# Substitutions in a minibinder against the bacterial flagellar protein FliJ

Target, FliJ: MANADPLLLVLKLANDAEEQAALLLKSAQLECQKRLNQLSALNNYRLDYMKQMQSQQGQAISANHYHQFHRFIRQIDDAIIQQHRVVADGEMQKDYRQQHWLEKQKKRKAVELLLASKEKKRQVVEQKREQKMTDEFASQQFFRRHQR

Starting binder: MSLKEYLEKLLEELEEIAETSKSEEEMRRRVEKLVEKAIKELIKKYGIDPEEVDKGYSEVEKYLKSGNARLGVIAFRQFLAPLLFQAQ

Predicted complex (target, then binder):
Amino acid sequence: MANADPLLLVLKLANDAEEQAALLLKSAQLECQKRLNQLSALNNYRLDYMKQMQSQQGQAISANHYHQFHRFIRQIDDAIIQQHRVVADGEMQKDYRQQHWLEKQKKRKAVELLLASKEKKRQVVEQKREQKMTDEFASQQFFRRHQR
Amino acid sequence: MSLKEYLEKLLEELEEIAETSKSEEEMRRRVEKLVEKAIKELIKKYGIDPEEVDKGYSEVEKYLKSGNARLGVIAFRQFLAPLLFQAQ
């Protein structure tokens, strides 16, 4: 009896697991991209704000206004520091998902090799049977022709 | 209240939210409430261009939905900054 049915179920489960892992990896990749975009936005806000301060360089500015500018720059810089940590955490989660996906891919490929090996063995057995039948047929045709 | 005085009040309230919120969720809720009130007043009471206000609001809401309320605070302060400079 052929037992390919259990391996086919195992392959389907391995395929499903690999696809699920791939979706999780894609989600982590998009999150990393989003976090990097947010870091870029913070850097752009800082640059734009510094340009605004420079454009007002010849003007009288109150002490209160000057302190507000310095407090906002500090606030942006603190956010940039925190965003670097957020990006680093996202990269760690992406790396974890990539390793998990590679693990599932390896398992799927192993099951495919087992199925291919079983199919090759089946084909060898069937080819031997077909050759045997062909040899018996040719032998019978030869004896009939030369018998009498 | 003049536009300048109102904007200065908003900046102070944003600073207080950023410094006193104990969690990301608390900061997000407080910022969202303040910004929603502020955009209505900027349009209706102070006549700021609704298209300009919507653009600034959309940027803030994007960051709030992504779970980065601190970036939302900064984005709104950056939106308010040119309005304050013009409100001499």

Every structure here, and every gain, loss or tie in binding, is a computational estimate rather than a measurement.

## P82K

The binder's Pro82, in helix 4, only grazes FliJ's Gln52. The P82K mutant is predicted to bind more weakly than its parent sequence, the starting binder.

The lysine finds no lasting partner, and the binder loses hydrogen bonds to FliJ's Tyr45 and Gln75, plus packing against Ala79. Removing the proline may change how the helix sits.

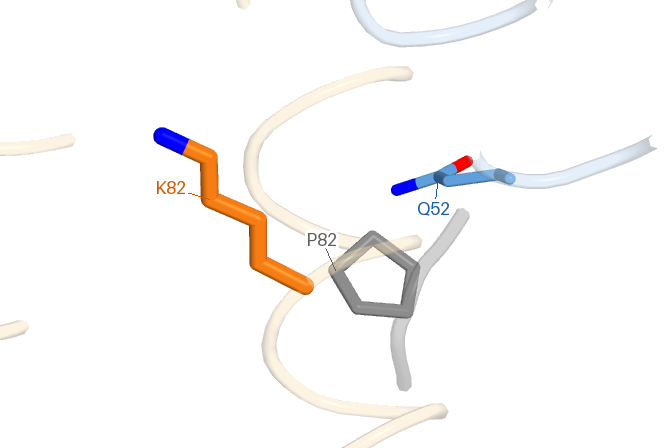
P82K beside FliJ's Gln52, with the old side chain gray, the new one orange and the target residue blue. In every panel, a dashed line is a polar contact in that particular model; the description keeps to bonds found in a majority of the models.

## E59I

Glu59, in binder helix 3, hydrogen-bonds to FliJ's Tyr45. With E59I, predicted affinity falls far below that of the parent sequence.

No reliable bound arrangement emerges. An isoleucine side chain cannot hydrogen-bond, and its branched, greasy shape may also fit this spot poorly.

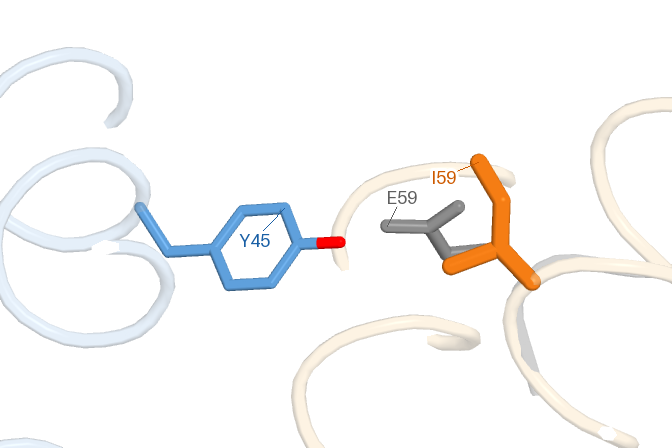
E59I next to FliJ's Tyr45.

## Q78I

Gln78, in binder helix 4, rests against FliJ's Tyr45. Upon Q78I, the complex is predicted to form more readily, and this mutant becomes the parent sequence.

Isoleucine touches the target's Tyr45, Tyr49 and Phe72. The likely benefit is that a nonpolar side chain replaces an amide, which is costly to bury among aromatic rings.

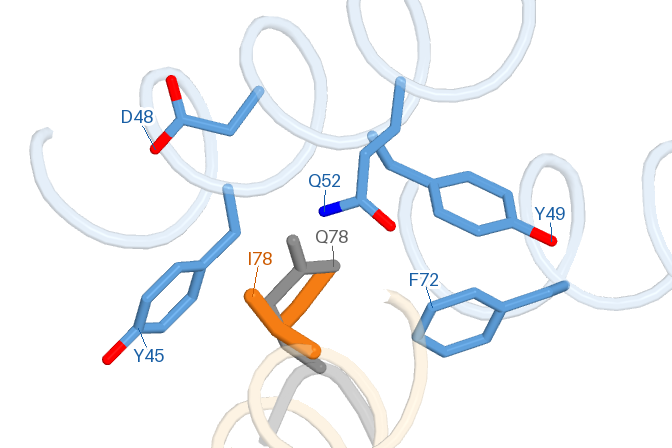
Q78I among FliJ's Tyr45, Tyr49 and Phe72.

## Y63F

Tyr63, in binder helix 3, both packs against and hydrogen-bonds to FliJ's Tyr45. The Y63F mutant's modelled binding is far weaker than the parent's.

The binder can no longer be placed with confidence. Only a hydroxyl is removed, which suggests that this position needs the ring's polar tip.

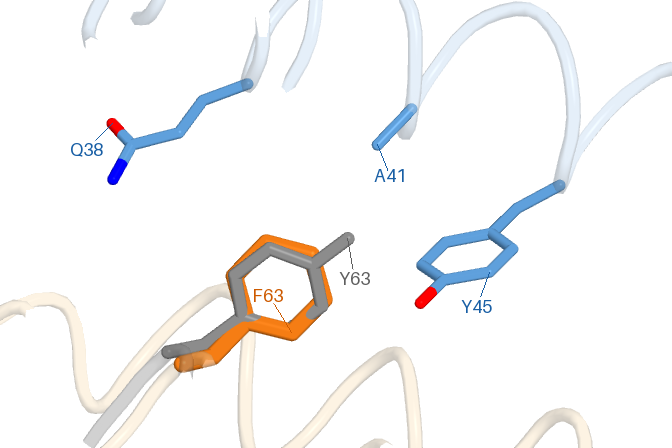
Y63F with FliJ's Gln38, Ala41 and Tyr45.

## E59L/R77F

The binder's Glu59 hydrogen-bonds to FliJ's Tyr45, while its Arg77, in helix 4, lies against FliJ's Phe72 and hydrogen-bonds to Gln75. With E59L/R77F, computed affinity drops sharply.

There is no trustworthy complex to inspect. Both substitutions remove polar groups that reach the target, so either or both could be responsible.

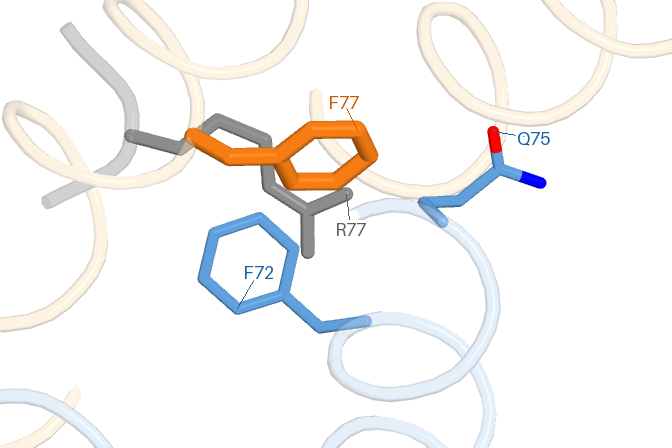
R77F near FliJ's Phe72 and Gln75.

## R77M

Here the binder's Arg77, which contacts FliJ's Phe72 and Gln75, changes alone. After R77M, the complex is expected to form less readily than with the parent sequence.

Methionine keeps the Phe72 packing but gives up the hydrogen bond. The binder's Glu19 and Ile74 pick up contacts with Gln75, yet these apparently cannot replace arginine's polar head.

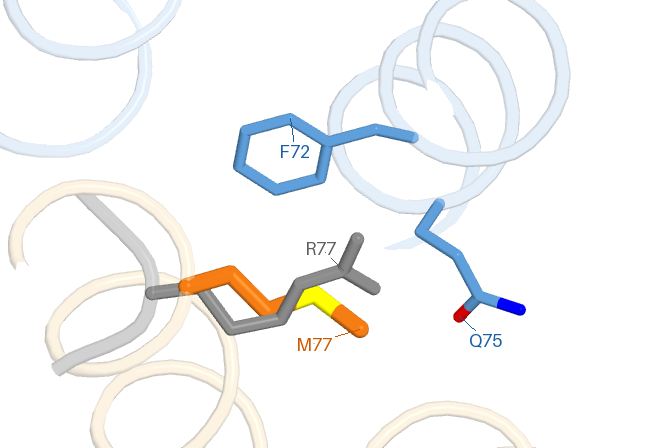
R77M alongside FliJ's Phe72 and Gln75.

## S66R

Ser66, in binder helix 3, makes a backbone hydrogen bond with FliJ's Lys34 and another hydrogen bond with Gln38. Predicted binding for S66R is much weaker than for the parent sequence.

The mutant has no convincing docked position. A long, positive side chain beside Lys34 plausibly brings repulsion, crowding or both.

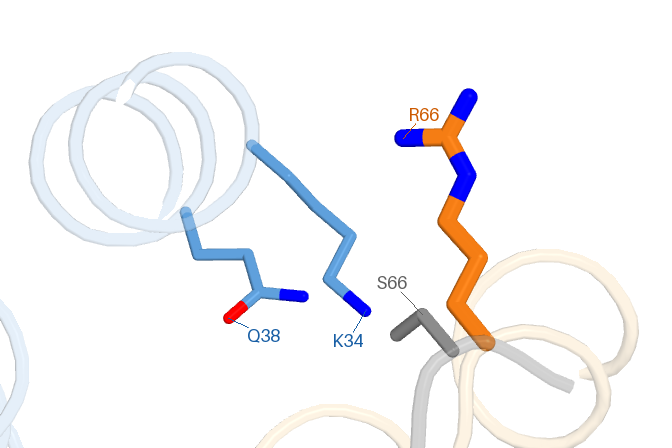
S66R by FliJ's Lys34 and Gln38.

## L84Y

Leu84, in binder helix 4, has no consistent contact with FliJ. With L84Y, predicted affinity rises, and the substitution joins Q78I in the parent sequence.

The tyrosine lies against the target's His65. Its longer, flat side chain probably spans a gap that leucine cannot, extending the interface.

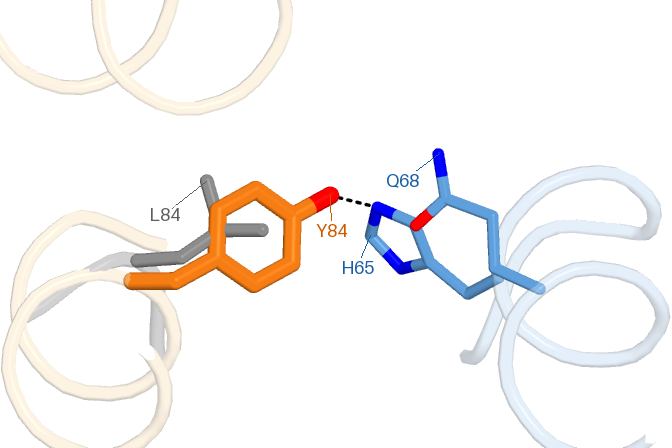
L84Y with FliJ's His65 and Gln68.

## I74Y

Ile74, in binder helix 4, nestles among FliJ's Leu42, Phe72, Gln75 and Ile76. Upon I74Y, the modelled complex forms far less readily.

Its geometry becomes uncertain. Most likely this largely hydrophobic pocket has no room for a rigid ring with a hydroxyl on the end.

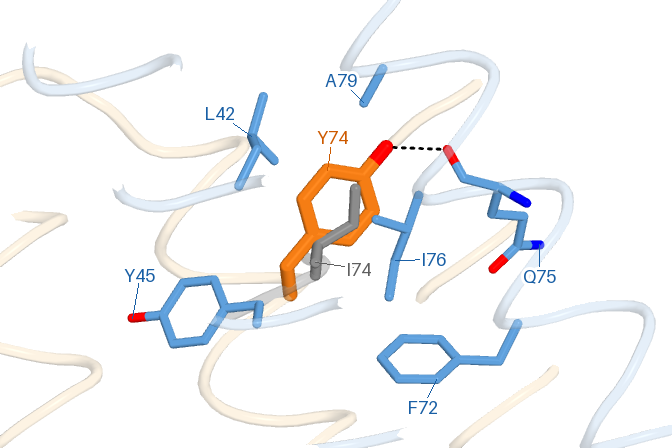
I74Y amid FliJ's Leu42, Phe72, Gln75 and Ile76.

## E15L

Glu15, in binder helix 1, forms a salt bridge with FliJ's Arg71. The E15L mutant's predicted binding is on par with that of the parent sequence, which stays unchanged.

Leucine packs against the target's Gln68, Arg71 and Phe72. Meanwhile the binder's Glu12 and Glu19 both pair with Arg71, so neighbouring acids seem able to cover for the missing charge.

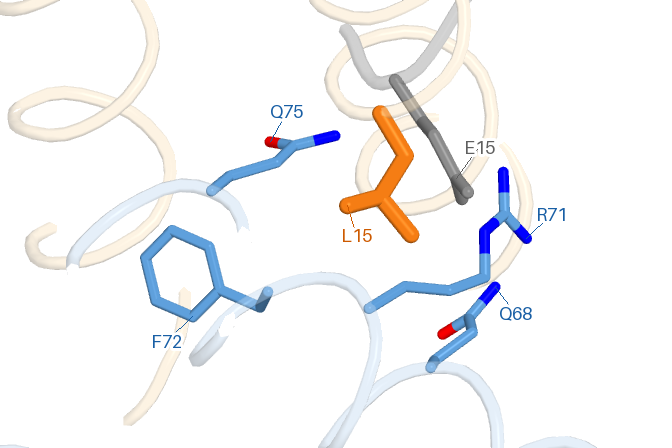
E15L facing FliJ's Gln68, Arg71 and Phe72.

## Y63L/A75P

The binder's Tyr63 touches FliJ's Gln38 and hydrogen-bonds to Tyr45, a ring that binder Ala75 also contacts. With Y63L/A75P, computed affinity decreases steeply.

No dependable binding mode is found. Leucine lacks tyrosine's ring and hydroxyl, and proline could distort helix 4, but the two effects cannot be separated.

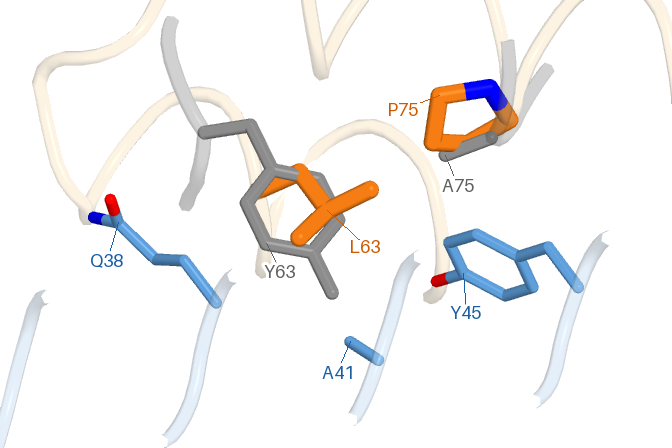
Y63L/A75P around FliJ's Gln38, Ala41 and Tyr45.

## I78V

The binder's Ile78 sits against FliJ's Tyr45, Tyr49 and Phe72. After I78V, the complex is predicted to form about as readily, and the parent sequence keeps isoleucine.

Valine retains the target's Tyr45 and Phe72 and touches Asp48 instead of Tyr49, while packing shifts elsewhere. Being nonpolar seems to matter more here than exact size.

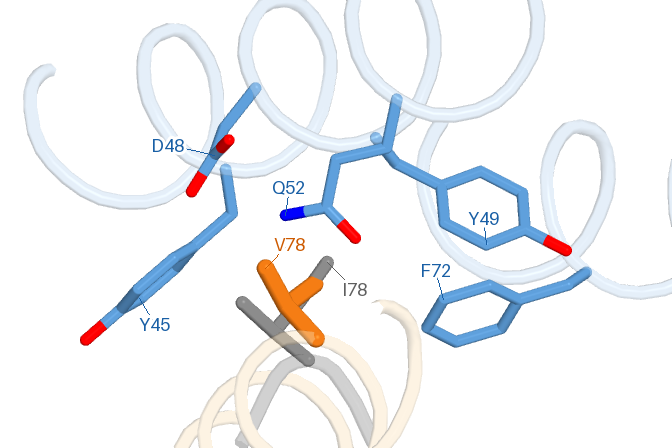
I78V with FliJ's Tyr45, Asp48, Tyr49 and Phe72.

## E8Q/I74M

Glu8, in binder helix 1, has no regular partner on FliJ, whereas binder Ile74 meets the target's Leu42, Phe72, Gln75 and Ile76. The E8Q/I74M mutant is modelled as binding far more weakly than the parent sequence.

Its placement is too uncertain to read contacts from. I74M is the likelier culprit, since it puts a longer, flexible chain in the pocket, though neither substitution is tested alone.

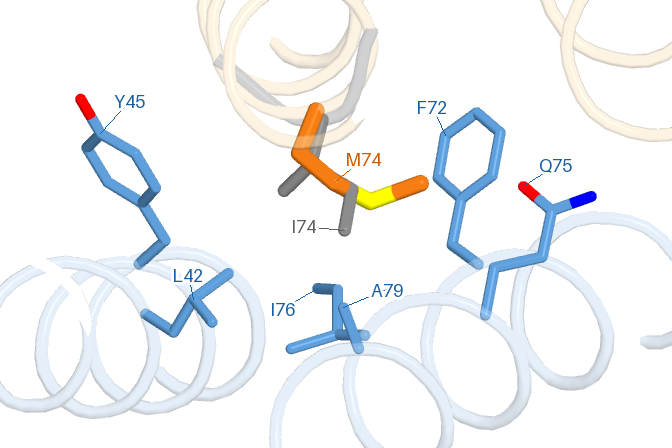
I74M among FliJ's Leu42, Phe72, Gln75 and Ile76.

## Q86A

Gln86, near the end of binder helix 4, makes no persistent contact with FliJ. With Q86A, predicted affinity roughly matches the parent's, and the substitution is not kept.

Alanine does not engage the target either. The hydrogen bond from binder Glu59 to FliJ's Tyr45 disappears without evident cost, so losing that bond may not fully explain E59I.

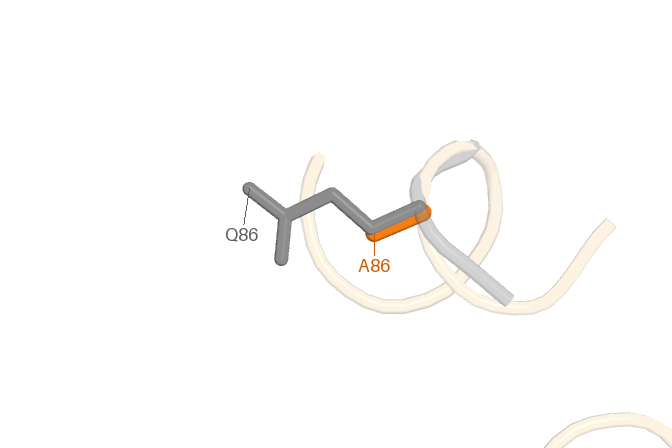
Q86A, with no FliJ residue close enough to draw.

## L11F/S66E

Leu11, in binder helix 1, brushes FliJ's Gln68, and binder Ser66 touches the target's Lys34 and hydrogen-bonds to Gln38. Upon L11F/S66E, the complex is expected to form more readily, so both substitutions enter the parent sequence.

Phe11 still only skims Gln68. Glu66 keeps serine's contacts and makes a backbone hydrogen bond with Lys34. Elsewhere, binder Asn68 gains packing against FliJ's Gln38, and binder Arg77 a hydrogen bond to FliJ's Tyr49. A negative charge near Lys34 may help, but no salt bridge appears, and neither substitution can be credited alone.

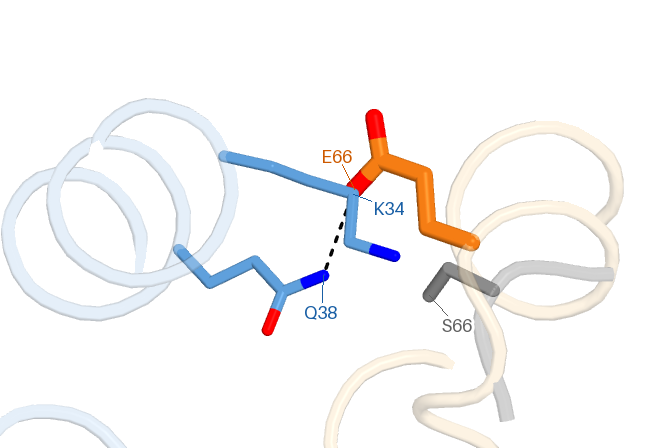
S66E beside FliJ's Lys34 and Gln38.

## F85W

Phe85, in binder helix 4, covers FliJ's Tyr49, Gln52, Met53, Gln56 and His65. Computed binding for F85W is about level with the parent sequence, so phenylalanine stays.

Tryptophan holds those contacts, reaches the target's Phe69 and hydrogen-bonds to Gln52. The site appears to accept a larger ring, though the contacts do not explain why nothing is gained.

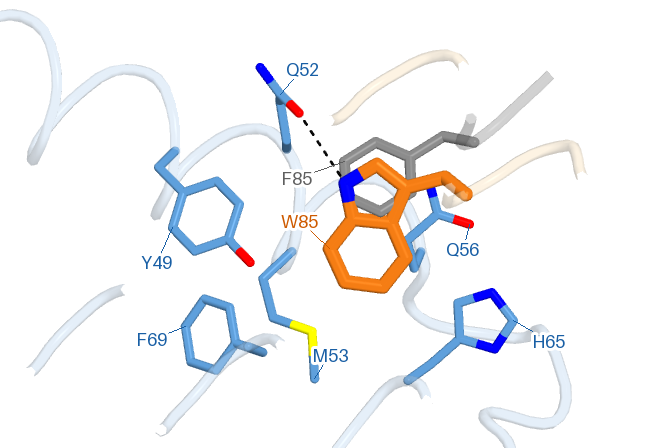
F85W against FliJ's Tyr49, Gln52, Met53, Gln56, His65 and Phe69.

## E66K

The binder's Glu66 hydrogen-bonds with FliJ's Gln38 and, through the backbone, Lys34. With E66K, predicted affinity decreases relative to the parent sequence.

Lysine hardly reaches either residue, and binder Arg77 and Phe85 lose contact with FliJ's Tyr49 and His65, respectively. Together with S66R, this suggests that positive charge is unwelcome beside Lys34.

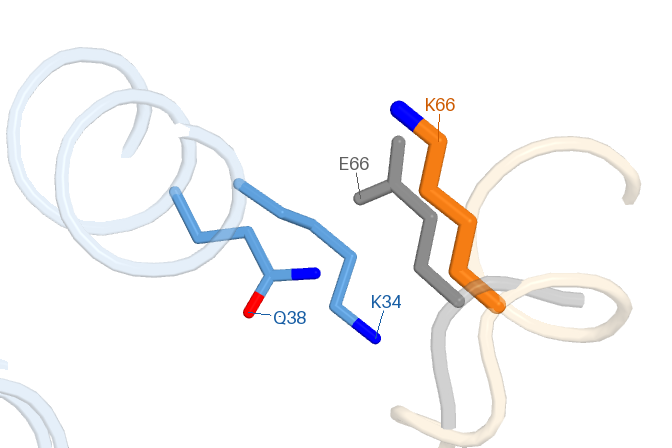
E66K near FliJ's Lys34 and Gln38.

## I78A

The binder's Ile78 still contacts FliJ's Tyr45, Tyr49 and Phe72. After I78A, the modelled complex forms about as readily, and the parent sequence is retained.

Even alanine touches Tyr45 and Phe72, supporting the idea that Q78I helps mainly by removing the amide. Binder Tyr63 also loses its hydrogen bond to Tyr45, so that bond alone may not account for Y63F.

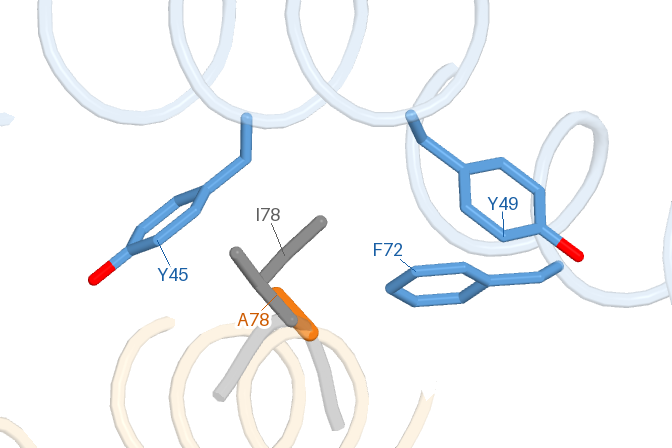
I78A with FliJ's Tyr45, Tyr49 and Phe72.

## L71D

Leu71, early in binder helix 4, presses against FliJ's Gln38, Leu42 and Tyr45. The L71D mutant's predicted binding is far weaker than that of the parent sequence.

No well-defined complex results. Aspartate probably both removes hydrophobic packing and puts a charge where it would be shielded from water.

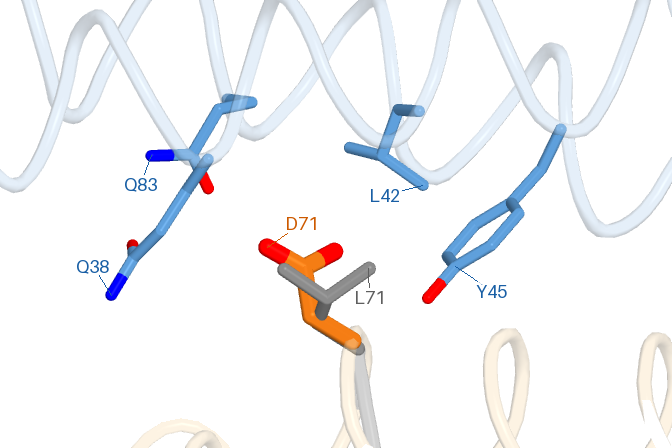
L71D laid onto the parent's pose, with FliJ's Gln38, Leu42, Tyr45 and Gln83.

## The final design: L11F/S66E/Q78I/L84Y

The best sequence overall: MSLKEYLEKLFEELEEIAETSKSEEEMRRRVEKLVEKAIKELIKKYGIDPEEVDKGYSEVEKYLKEGNARLGVIAFRIFLAPLYFQAQ

It is predicted to bind far better than the starting binder, and its interface is modelled with confidence.

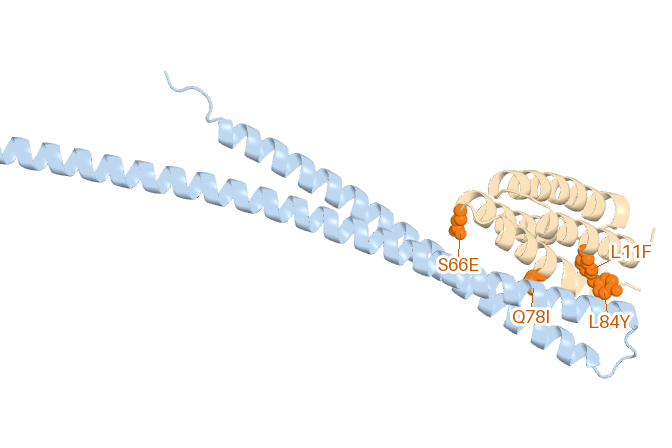
The whole final complex, with FliJ pale blue, the binder pale orange and the side chains that differ from the start as orange spheres.

## What FliJ wants from a binder

The predictions favor a nonpolar face on binder helix 4, laid against FliJ's Leu42, Tyr45, Tyr49, Phe72 and Ile76. On the binder, that means leucine at 71, isoleucine at 74 and alanine at 75, although the last is never varied alone. At 78, isoleucine beats glutamine, and valine or alanine does about as well. Aromatic rings suit the end of the helix: tyrosine at 84 against FliJ's His65, and phenylalanine or tryptophan at 85.

Around that core, the predictions favor polar binder residues: Glu59 and Tyr63 at FliJ's Tyr45, Arg77 across FliJ's Phe72 with its head free to hydrogen-bond, and Glu66, introduced together with Phe11, beside FliJ's Lys34 and Gln38. The binder's loop residue Asn68 hydrogen-bonds to the target's Gln38 and Gln83 but is untested. Binder positions 15 and 86 tolerate the substitutions tried.

The models argue against positive charge at binder position 66, aspartate at 71, a bulky ring at 74, lysine in place of Pro82, and stripping the polar groups from 59, 63 or 77. Extra contacts alone do not guarantee higher predicted affinity.